# Reshaping a Minibinder's Interface with an Antitoxin

The starting design is a helical minibinder of 83 residues that lays its first two helices against the target, an antitoxin. All structures and outcomes here come from computation, and none has been measured in an experiment.

Target sequence: MIGRYIVTDPEICHGKPTFRGTRIMVWQVLEQAANGMSWEAIIEEWRGSITKEAIAEAVRLASQAFIEHAHEYTLELTTT

Starting binder: SPSREEVIRMSRILFKILRNLLRGGETELAASIFELSSSAPPELREEADDYVEAAEKRGKVDPAKLKAAARRMRANRVSRASQ

A model of the two together, with the target as the first chain:
Amino acid sequence: MIGRYIVTDPEICHGKPTFRGTRIMVWQVLEQAANGMSWEAIIEEWRGSITKEAIAEAVRLASQAFIEHAHEYTLELTTT
Amino acid sequence: SPSREEVIRMSRILFKILRNLLRGGETELAASIFELSSSAPPELREEADDYVEAAEKRGKVDPAKLKAAARRMRANRVSRASQ
């Protein structure tokens, strides 16, 4: 279990991060937000099954995960 | 672990969200993404700086406050990682 609103479960979406109680993958929602869809419109598309707080948690967790992996690739680029 | 292409794709998604948050005047959540720029390839670091500059010119963000928030978040993360 990753966070308050976001979970991993090997039986749901092959263990990819999803919003708790749904089969909605975090990356689907992040991509909608990246494409400029308002958060109100995103919530309506998923019929209110996710909240603004859940989307904010998704952004924070994705940023933290990127930082943890980006260091590996930044070091590779700088040392070669 | 994710491939180089997956990391780049994820970063592009996050940086587009950063642009949208800055255009809306959101500073704290934007700072959590902006902190990534210190670890990002140069093109993405420049892109993030351009988003901040554009938001500043529109009166939506104070770059000093954004950067201070990002530095605090990085310092807290590094401190927790070393425990």
């Amino acid at each position: 279990m990753i966070g308050r609103y976001i979970v991993t479960d090997p039986e749901i979406c092959h263990g990819k991060p999803t919003f708790r109680g749904t089969r909605i993958m975090v990356w689907q929602v992040l991509e909608q937000a990246a494409n400029g869809m308002s958060w109100e419109a995103i919530i309506e598309e998923w019929r209110g099954s996710i909240t603004k707080e859940a989307i904010a948690e998704a952004v924070r967790l994705a940023s933290q995960a990127f930082i943890e992996h980006a260091h590996e690739y930044t070091l590779e680029l700088t040392t070669t | 672990s994710p491939s180089r292409e997956e990391v780049i794709r994820m970063s592009r998604i996050l940086f587009k969200i950063l642009r949208n948050l800055l255009r809306g005047g959101e500073t704290e959540l934007a700072a959590s993404i902006f902190e990534l720029s210190s670890s990002a390839p140069p093109e993405l670091r420049e892109e993030a700086d351009d988003y901040v500059e554009a938001a500043e010119k529109r009166g939506k963000v104070d770059p000093a406050k954004l950067k201070a928030a990002a530095r605090r978040m990085r310092a807290n993360r590094v401190s927790r990682a070393s425990q």

On binder helix 1, Val7, Met10, Ser11 and Leu14 gather around target Phe66, while Ile13 and Ile17 meet target Leu30 and Ala34. Binder Arg9 forms a salt bridge with target Glu31, and binder Asn20 hydrogen-bonds to the backbone of target Ala33. From helix 2, Leu29 nestles among target Trp39, Ala56, Val59 and Arg60.

## 1. Val7 to Phe and Ile17 to Val

Binder Val7 touches target Phe66 and Tyr73, and binder Ile17 meets target Leu30, Ala33, Ala34 and Val59. Substituting both is predicted to be beneficial, and this variant becomes the running best.

Phe7 adds target His69 and Ala70, while Val17 keeps only the two alanines. Binder Met10 and Leu14 now reach target Trp27, and binder Leu21 reaches target Trp39. A ring probably fills the aromatic patch better than valine, though either substitution could contribute.

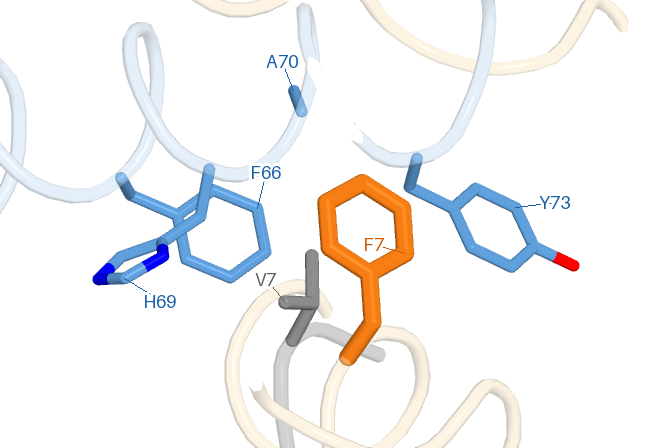
Val7 to Phe beside target Phe66, His69, Ala70 and Tyr73, with the old side chain gray, the new one orange and target residues blue. In every panel, a dashed line is a polar contact in that particular model; the text goes by what most predictions agree on, which may be fewer bonds.

## 2. Leu21 to Ala and Ser32 to Gln

Binder Leu21 rests on target Trp39, and binder Ser32 on target Arg60. With these substitutions, the modelled interaction gets much weaker.

Gln32 keeps the arginine contact, but Ala21 has no lasting partner. A methyl group is probably too short to cover the tryptophan.

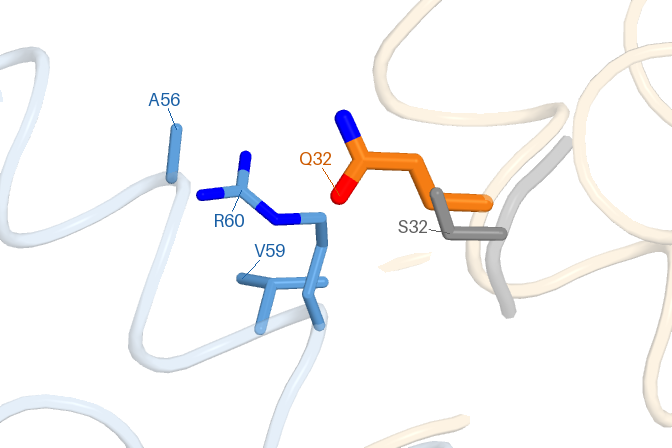
Ser32 to Gln, with target Ala56, Val59 and Arg60.

## 3. Arg4 to Trp and Leu21 to Ser

Binder Arg4 lies against target Tyr73, while binder Leu21 covers target Trp39. This variant ranks far worse than the running best.

No reliable binding position emerges, so its contacts cannot be read. Placing a small polar serine beside the tryptophan is one plausible cost.

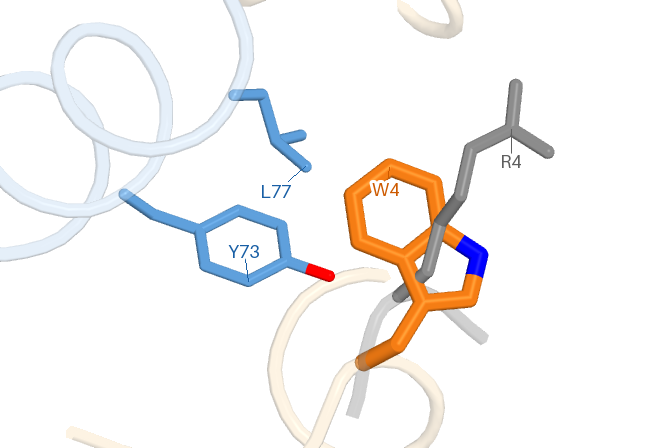
Arg4 to Trp, with target Tyr73 and Leu77.

## 4. Phe7 to Val and Ser32 to Arg

Binder Phe7 spans target Phe66, His69, Ala70 and Tyr73, and binder Ser32 touches target Arg60. Predicted affinity is much lower after the substitutions.

The binder's placement becomes uncertain. Losing the ring may hurt, as may putting a positive charge beside the target's arginine.

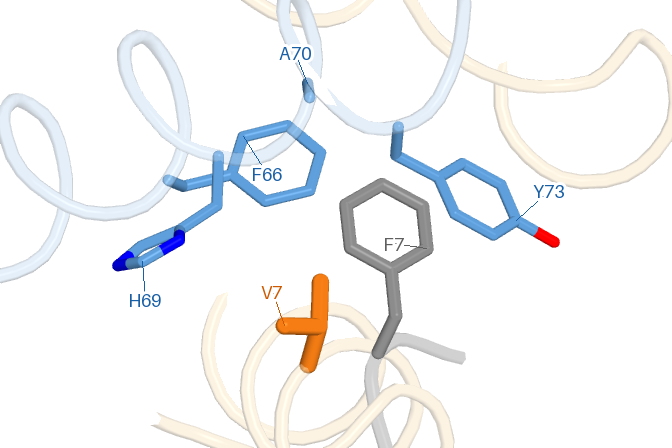
Phe7 to Val, with target Phe66, His69, Ala70 and Tyr73.

## 5. Pro2 to Thr and Met10 to Phe

Pro2, in the binder's opening loop, touches target His69, and binder Met10 touches target Trp27. The modelled interface deteriorates sharply.

Thr2 makes no steady contact, and Phe10 settles on target Ala62, Ala65 and Phe66. Binder Leu14 also leaves target Trp27, so the new packing may not repay what is given up.

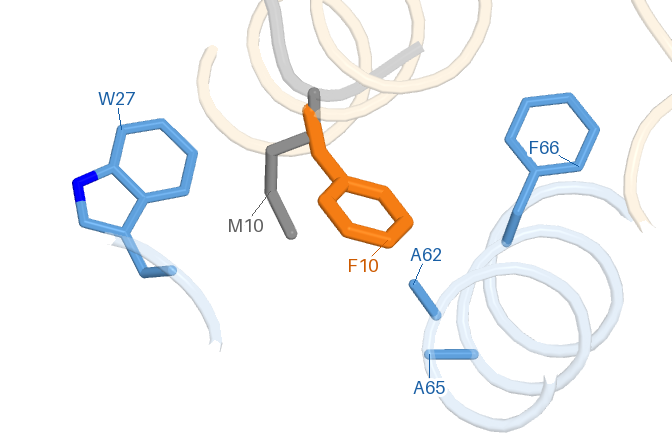
Met10 to Phe, with target Trp27, Ala62, Ala65 and Phe66.

## 6. Arg4 to Leu and Ile13 to Leu

Binder Arg4 contacts target Tyr73, and binder Ile13 sits among target Trp27, Leu30 and Glu31. The two leucines together are predicted to be strongly deleterious.

Leu4 keeps the tyrosine and adds target Glu76, but Leu13 retains only the glutamate. Binder Met10 and Leu14 lose target Trp27 too. Since leucine and isoleucine are isomers, side-chain shape may matter at position 13.

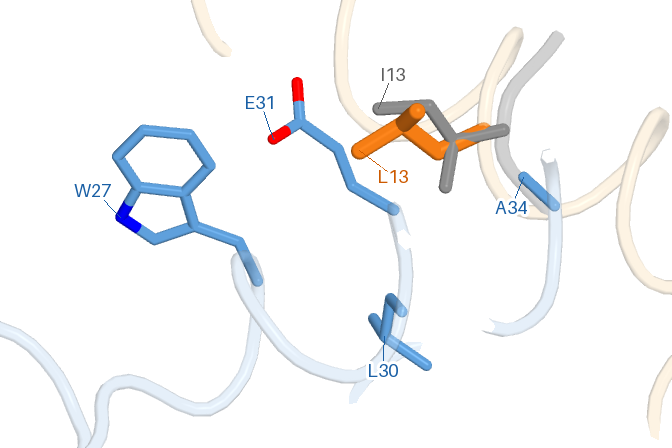
Ile13 to Leu, with target Trp27, Leu30, Glu31 and Ala34.

## 7. Val17 to Met and Leu29 to Gln

Binder Val17 meets target Ala33 and Ala34, while binder Leu29 leans on target Trp39 and Ala56. The variant ranks far worse.

Met17 keeps both alanines, but Gln29 disengages and the binder shifts, losing its Asn20 hydrogen bond and its Leu21 contact. A polar amide likely suits this hydrophobic spot poorly.

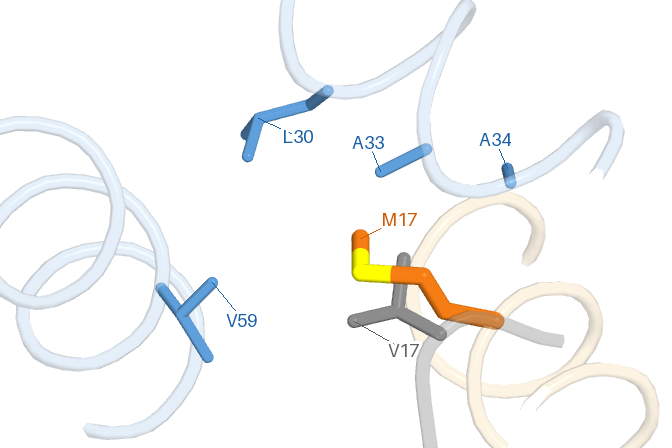
Val17 to Met, with target Leu30, Ala33, Ala34 and Val59.

## 8. Ser32 to Gln and Glu35 to Ile

On binder helix 2, Ser32 touches target Arg60 and Glu35 touches target Ile67. With both replaced, predicted affinity is lower.

Both contacts persist, and the Gln32 backbone gains a hydrogen bond to target Ser63, so the contacts do not explain the decline.

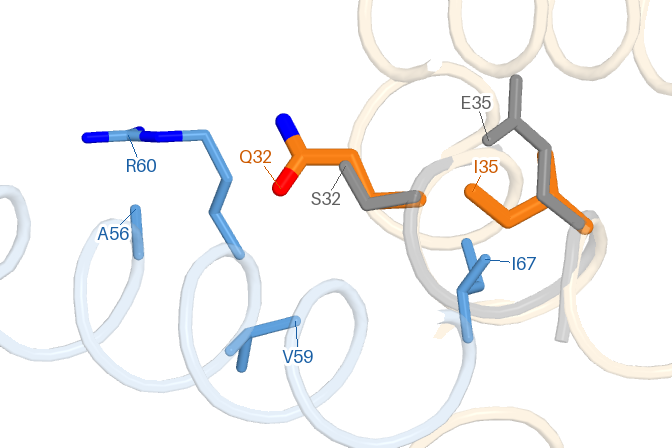
Ser32 to Gln and Glu35 to Ile, with target Ala56, Val59, Arg60 and Ile67.

## 9. Arg4 to Tyr and Arg19 to Val

Binder Arg4 rests on target Tyr73, whereas binder Arg19 only grazes target Ala34. The modelled interaction gets far weaker.

There is no dependable arrangement to inspect. The pair removes two positive charges and introduces a helix-disfavoring valine, but the cause remains unclear.

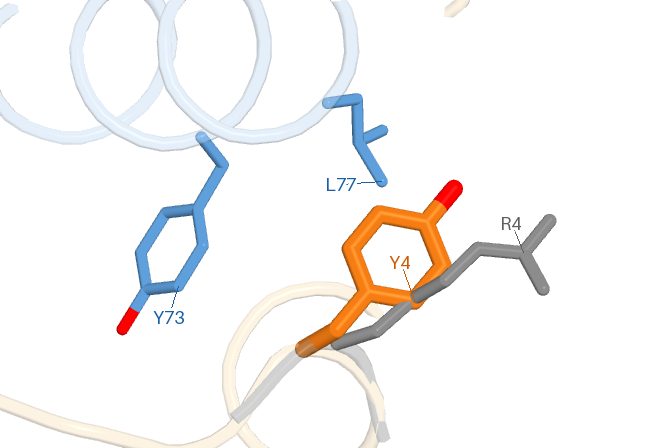
Arg4 to Tyr, with target Tyr73 and Leu77.

## 10. Phe7 to Ile and Ile33 to Ala

Binder Phe7 occupies the patch between target Phe66 and Tyr73, and binder Ile33 touches target Val59. Shrinking both is predicted to be highly deleterious.

The binder cannot be placed with confidence, perhaps because both interface helices lose hydrophobic bulk at once.

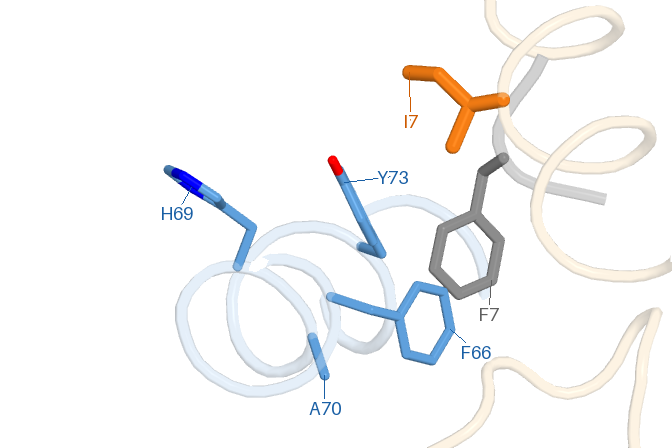
Phe7 to Ile, with target Phe66, His69, Ala70 and Tyr73.

## 11. Pro2 to Lys and Phe7 to Arg

Binder Pro2 and Phe7 share target His69, with the ring also covering the surrounding aromatic patch. The modelled interface deteriorates markedly.

The binder moves, and Lys2 finds no stable partner. Arg7 holds target His69 and Tyr73 but loses Phe66 and Ala70, suggesting that a flexible charged chain is a poor stand-in for the ring.

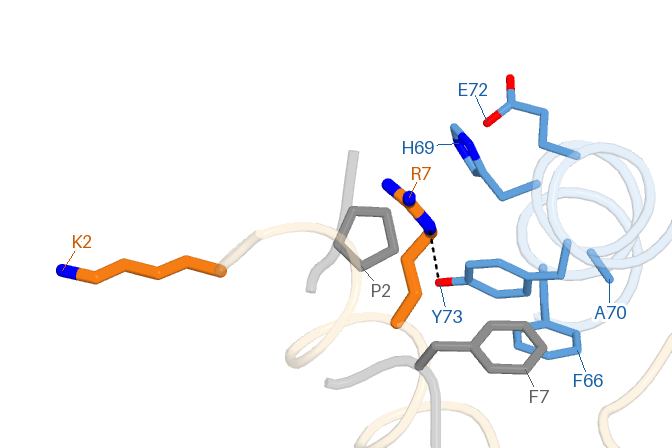
Phe7 to Arg and Pro2 to Lys, with target Phe66, His69, Ala70, Glu72 and Tyr73.

## 12. Phe7 to Met and Met10 to Val

Binder Phe7 fills the aromatic patch, and binder Met10, one turn along, meets target Trp27. Predicted affinity is far lower for this variant.

Met7 loses target Ala70. Val10 still touches target Trp27, but binder Ile13 and Leu14 no longer do. Hydrophobic character alone seems insufficient to preserve the fit.

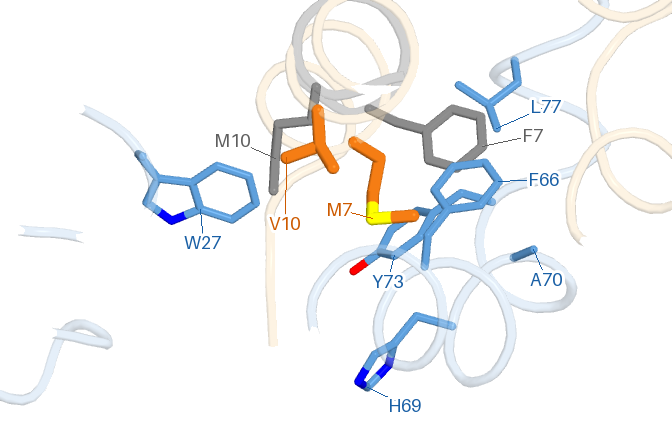
Phe7 to Met and Met10 to Val, with target Trp27, Phe66, His69, Ala70, Tyr73 and Leu77.

## 13. Lys16 to Arg and Val17 to Ile

Binder Lys16 touches target Ala34, and binder Val17 touches target Ala33 and Ala34. This variant, which restores the original isoleucine, ranks worse.

Arg16 keeps its alanine and Ile17 regains target Leu30, but binder Met10 and Leu14 lose target Trp27. Extra bulk here may disturb packing elsewhere along the helix.

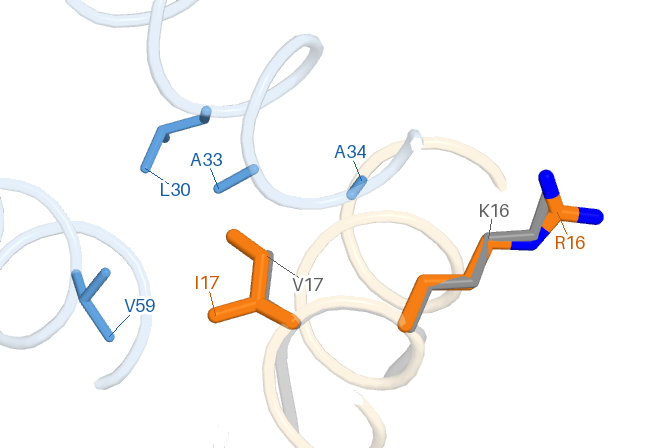
Val17 to Ile and Lys16 to Arg, with target Leu30, Ala33, Ala34 and Val59.

## 14. Phe7 to Asp and Ile13 to Val

Binder Phe7 lies across the aromatic patch, and binder Ile13 against target Trp27, Leu30 and Glu31. The modelled interaction gets much weaker.

Val13 keeps those partners, but the binder shifts, and Asp7 holds only target His69, now with a hydrogen bond. That bond probably cannot offset the lost ring packing.

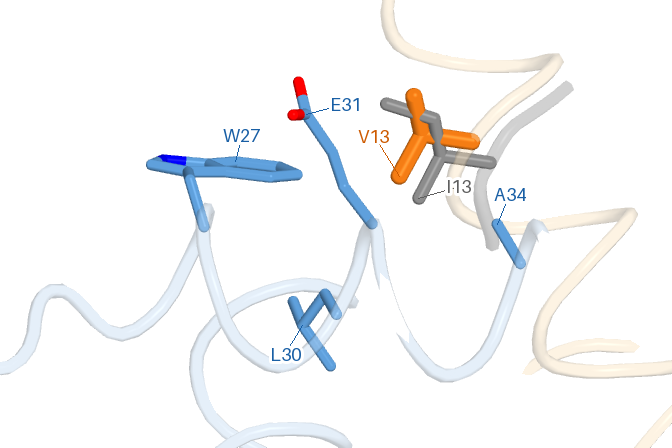
Ile13 to Val, with target Trp27, Leu30, Glu31 and Ala34.

## 15. Phe7 to Ser and Leu21 to Phe

Toward opposite ends of binder helix 1, Phe7 meets the aromatic patch and Leu21 meets target Trp39. The pair of substitutions is predicted to be strongly deleterious.

No convincing binding geometry results. Serine may leave the patch uncovered, and phenylalanine may crowd the tryptophan.

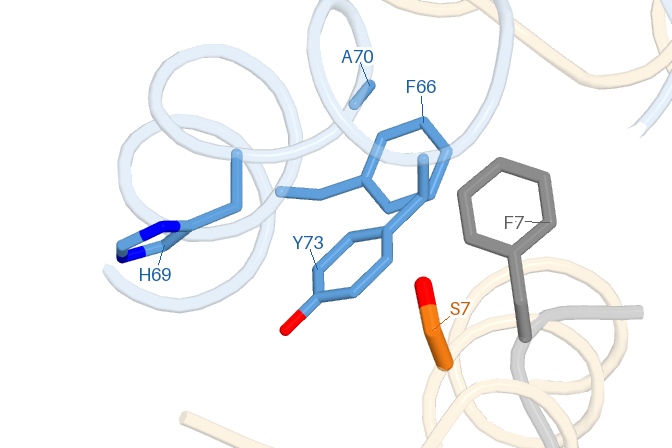
Phe7 to Ser, with target Phe66, His69, Ala70 and Tyr73.

## 16. Lys16 to Trp and Arg19 to Val

Binder Lys16 lies on target Ala34, which binder Arg19 just brushes. The variant ranks far worse.

Its placement is too uncertain to reveal contacts. Variant 9 shares Arg19 to Val and fares similarly, which casts suspicion on that substitution without isolating it.

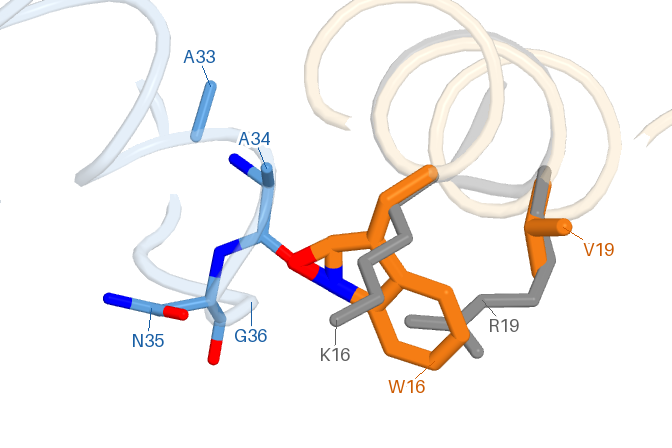
Lys16 to Trp and Arg19 to Val, with target Ala33, Ala34, Asn35 and Gly36.

## 17. Met10 to Glu and Leu36 to Arg

Binder Met10 touches target Trp27, and binder Leu36 touches target Phe66 and Ile67. The modelled interface improves, and both substitutions join the running best.

Glu10 stays on the tryptophan, and Arg36 keeps only the isoleucine. Binder Phe15, Val17 and Leu29 gain target Phe66, Leu30 and Val59 respectively, while binder Ile33 leaves that valine. The new side chains may pack through their carbon stems with their charges exposed, letting neighbors resettle. Neither can be credited alone.

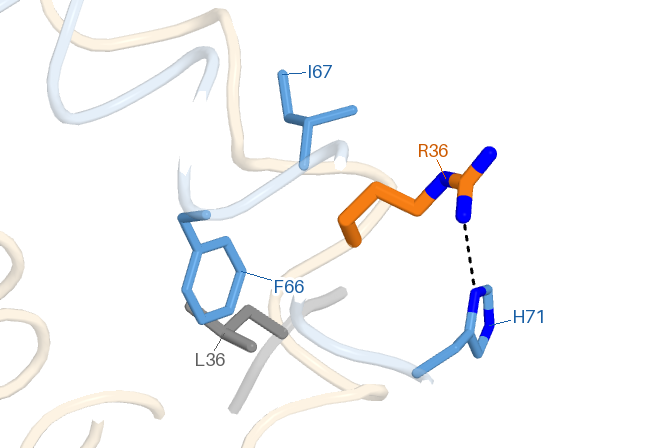
Leu36 to Arg, with target Phe66, Ile67 and His71 and the old binder overlaid on the new pose.

## 18. Pro2 to Ala and Pro41 to Gln

Both binder prolines sit in loops and now contact target Tyr73, Pro2 through a backbone hydrogen bond and Pro41 through packing. Replacing them leaves predicted affinity much lower.

The complex has no trustworthy arrangement. Proline restricts the backbone, so the substitutions may loosen the loops around the tyrosine.

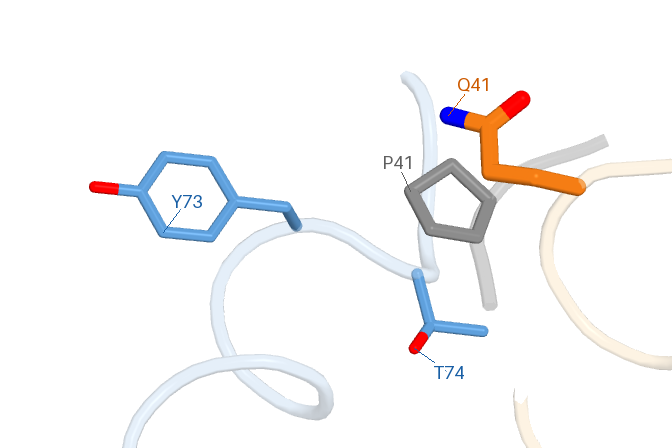
Pro41 to Gln, with target Tyr73 and Thr74 and the variant overlaid on the earlier design's pose.

## The final design and what the predictions favor

Variant 17 is the overall best and ranks far better than the start, with a confidently predicted interface. It carries Val7 to Phe, Met10 to Glu, Ile17 to Val and Leu36 to Arg.

Final binder: SPSREEFIRESRILFKVLRNLLRGGETELAASIFERSSSAPPELREEADDYVEAAEKRGKVDPAKLKAAARRMRANRVSRASQ

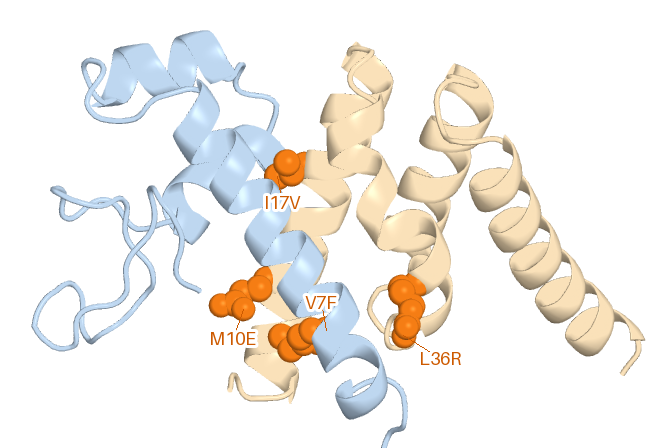
The final complex, with the target pale blue, the binder pale orange and side chains that differ from the start as orange spheres.

Because substitutions come in pairs, preferences at single positions are inferences. The predictions favor an aromatic ring at binder position 7, facing target Phe66, His69, Ala70 and Tyr73. They also favor isoleucine at 13 against target Trp27 and Leu30, a compact valine at 17 against target Ala33 and Ala34, leucines at 21 and 29 around target Trp39, and hydrophobic bulk at 33.

Polar contacts border this modelled core. Binder Glu6 and Arg9 form salt bridges with target Lys16 and Glu31 respectively, and binder Asn20 hydrogen-bonds to the target backbone. Long charged side chains, glutamate at 10 and arginine at 36, are favored as a pair.

The predictions disfavor variants that replace the binder's ring at 7, put small or polar residues in place of its leucines at 21 and 29, trade its basic residues at 4, 16 and 19 for hydrophobic ones, or remove its loop prolines at 2 and 41.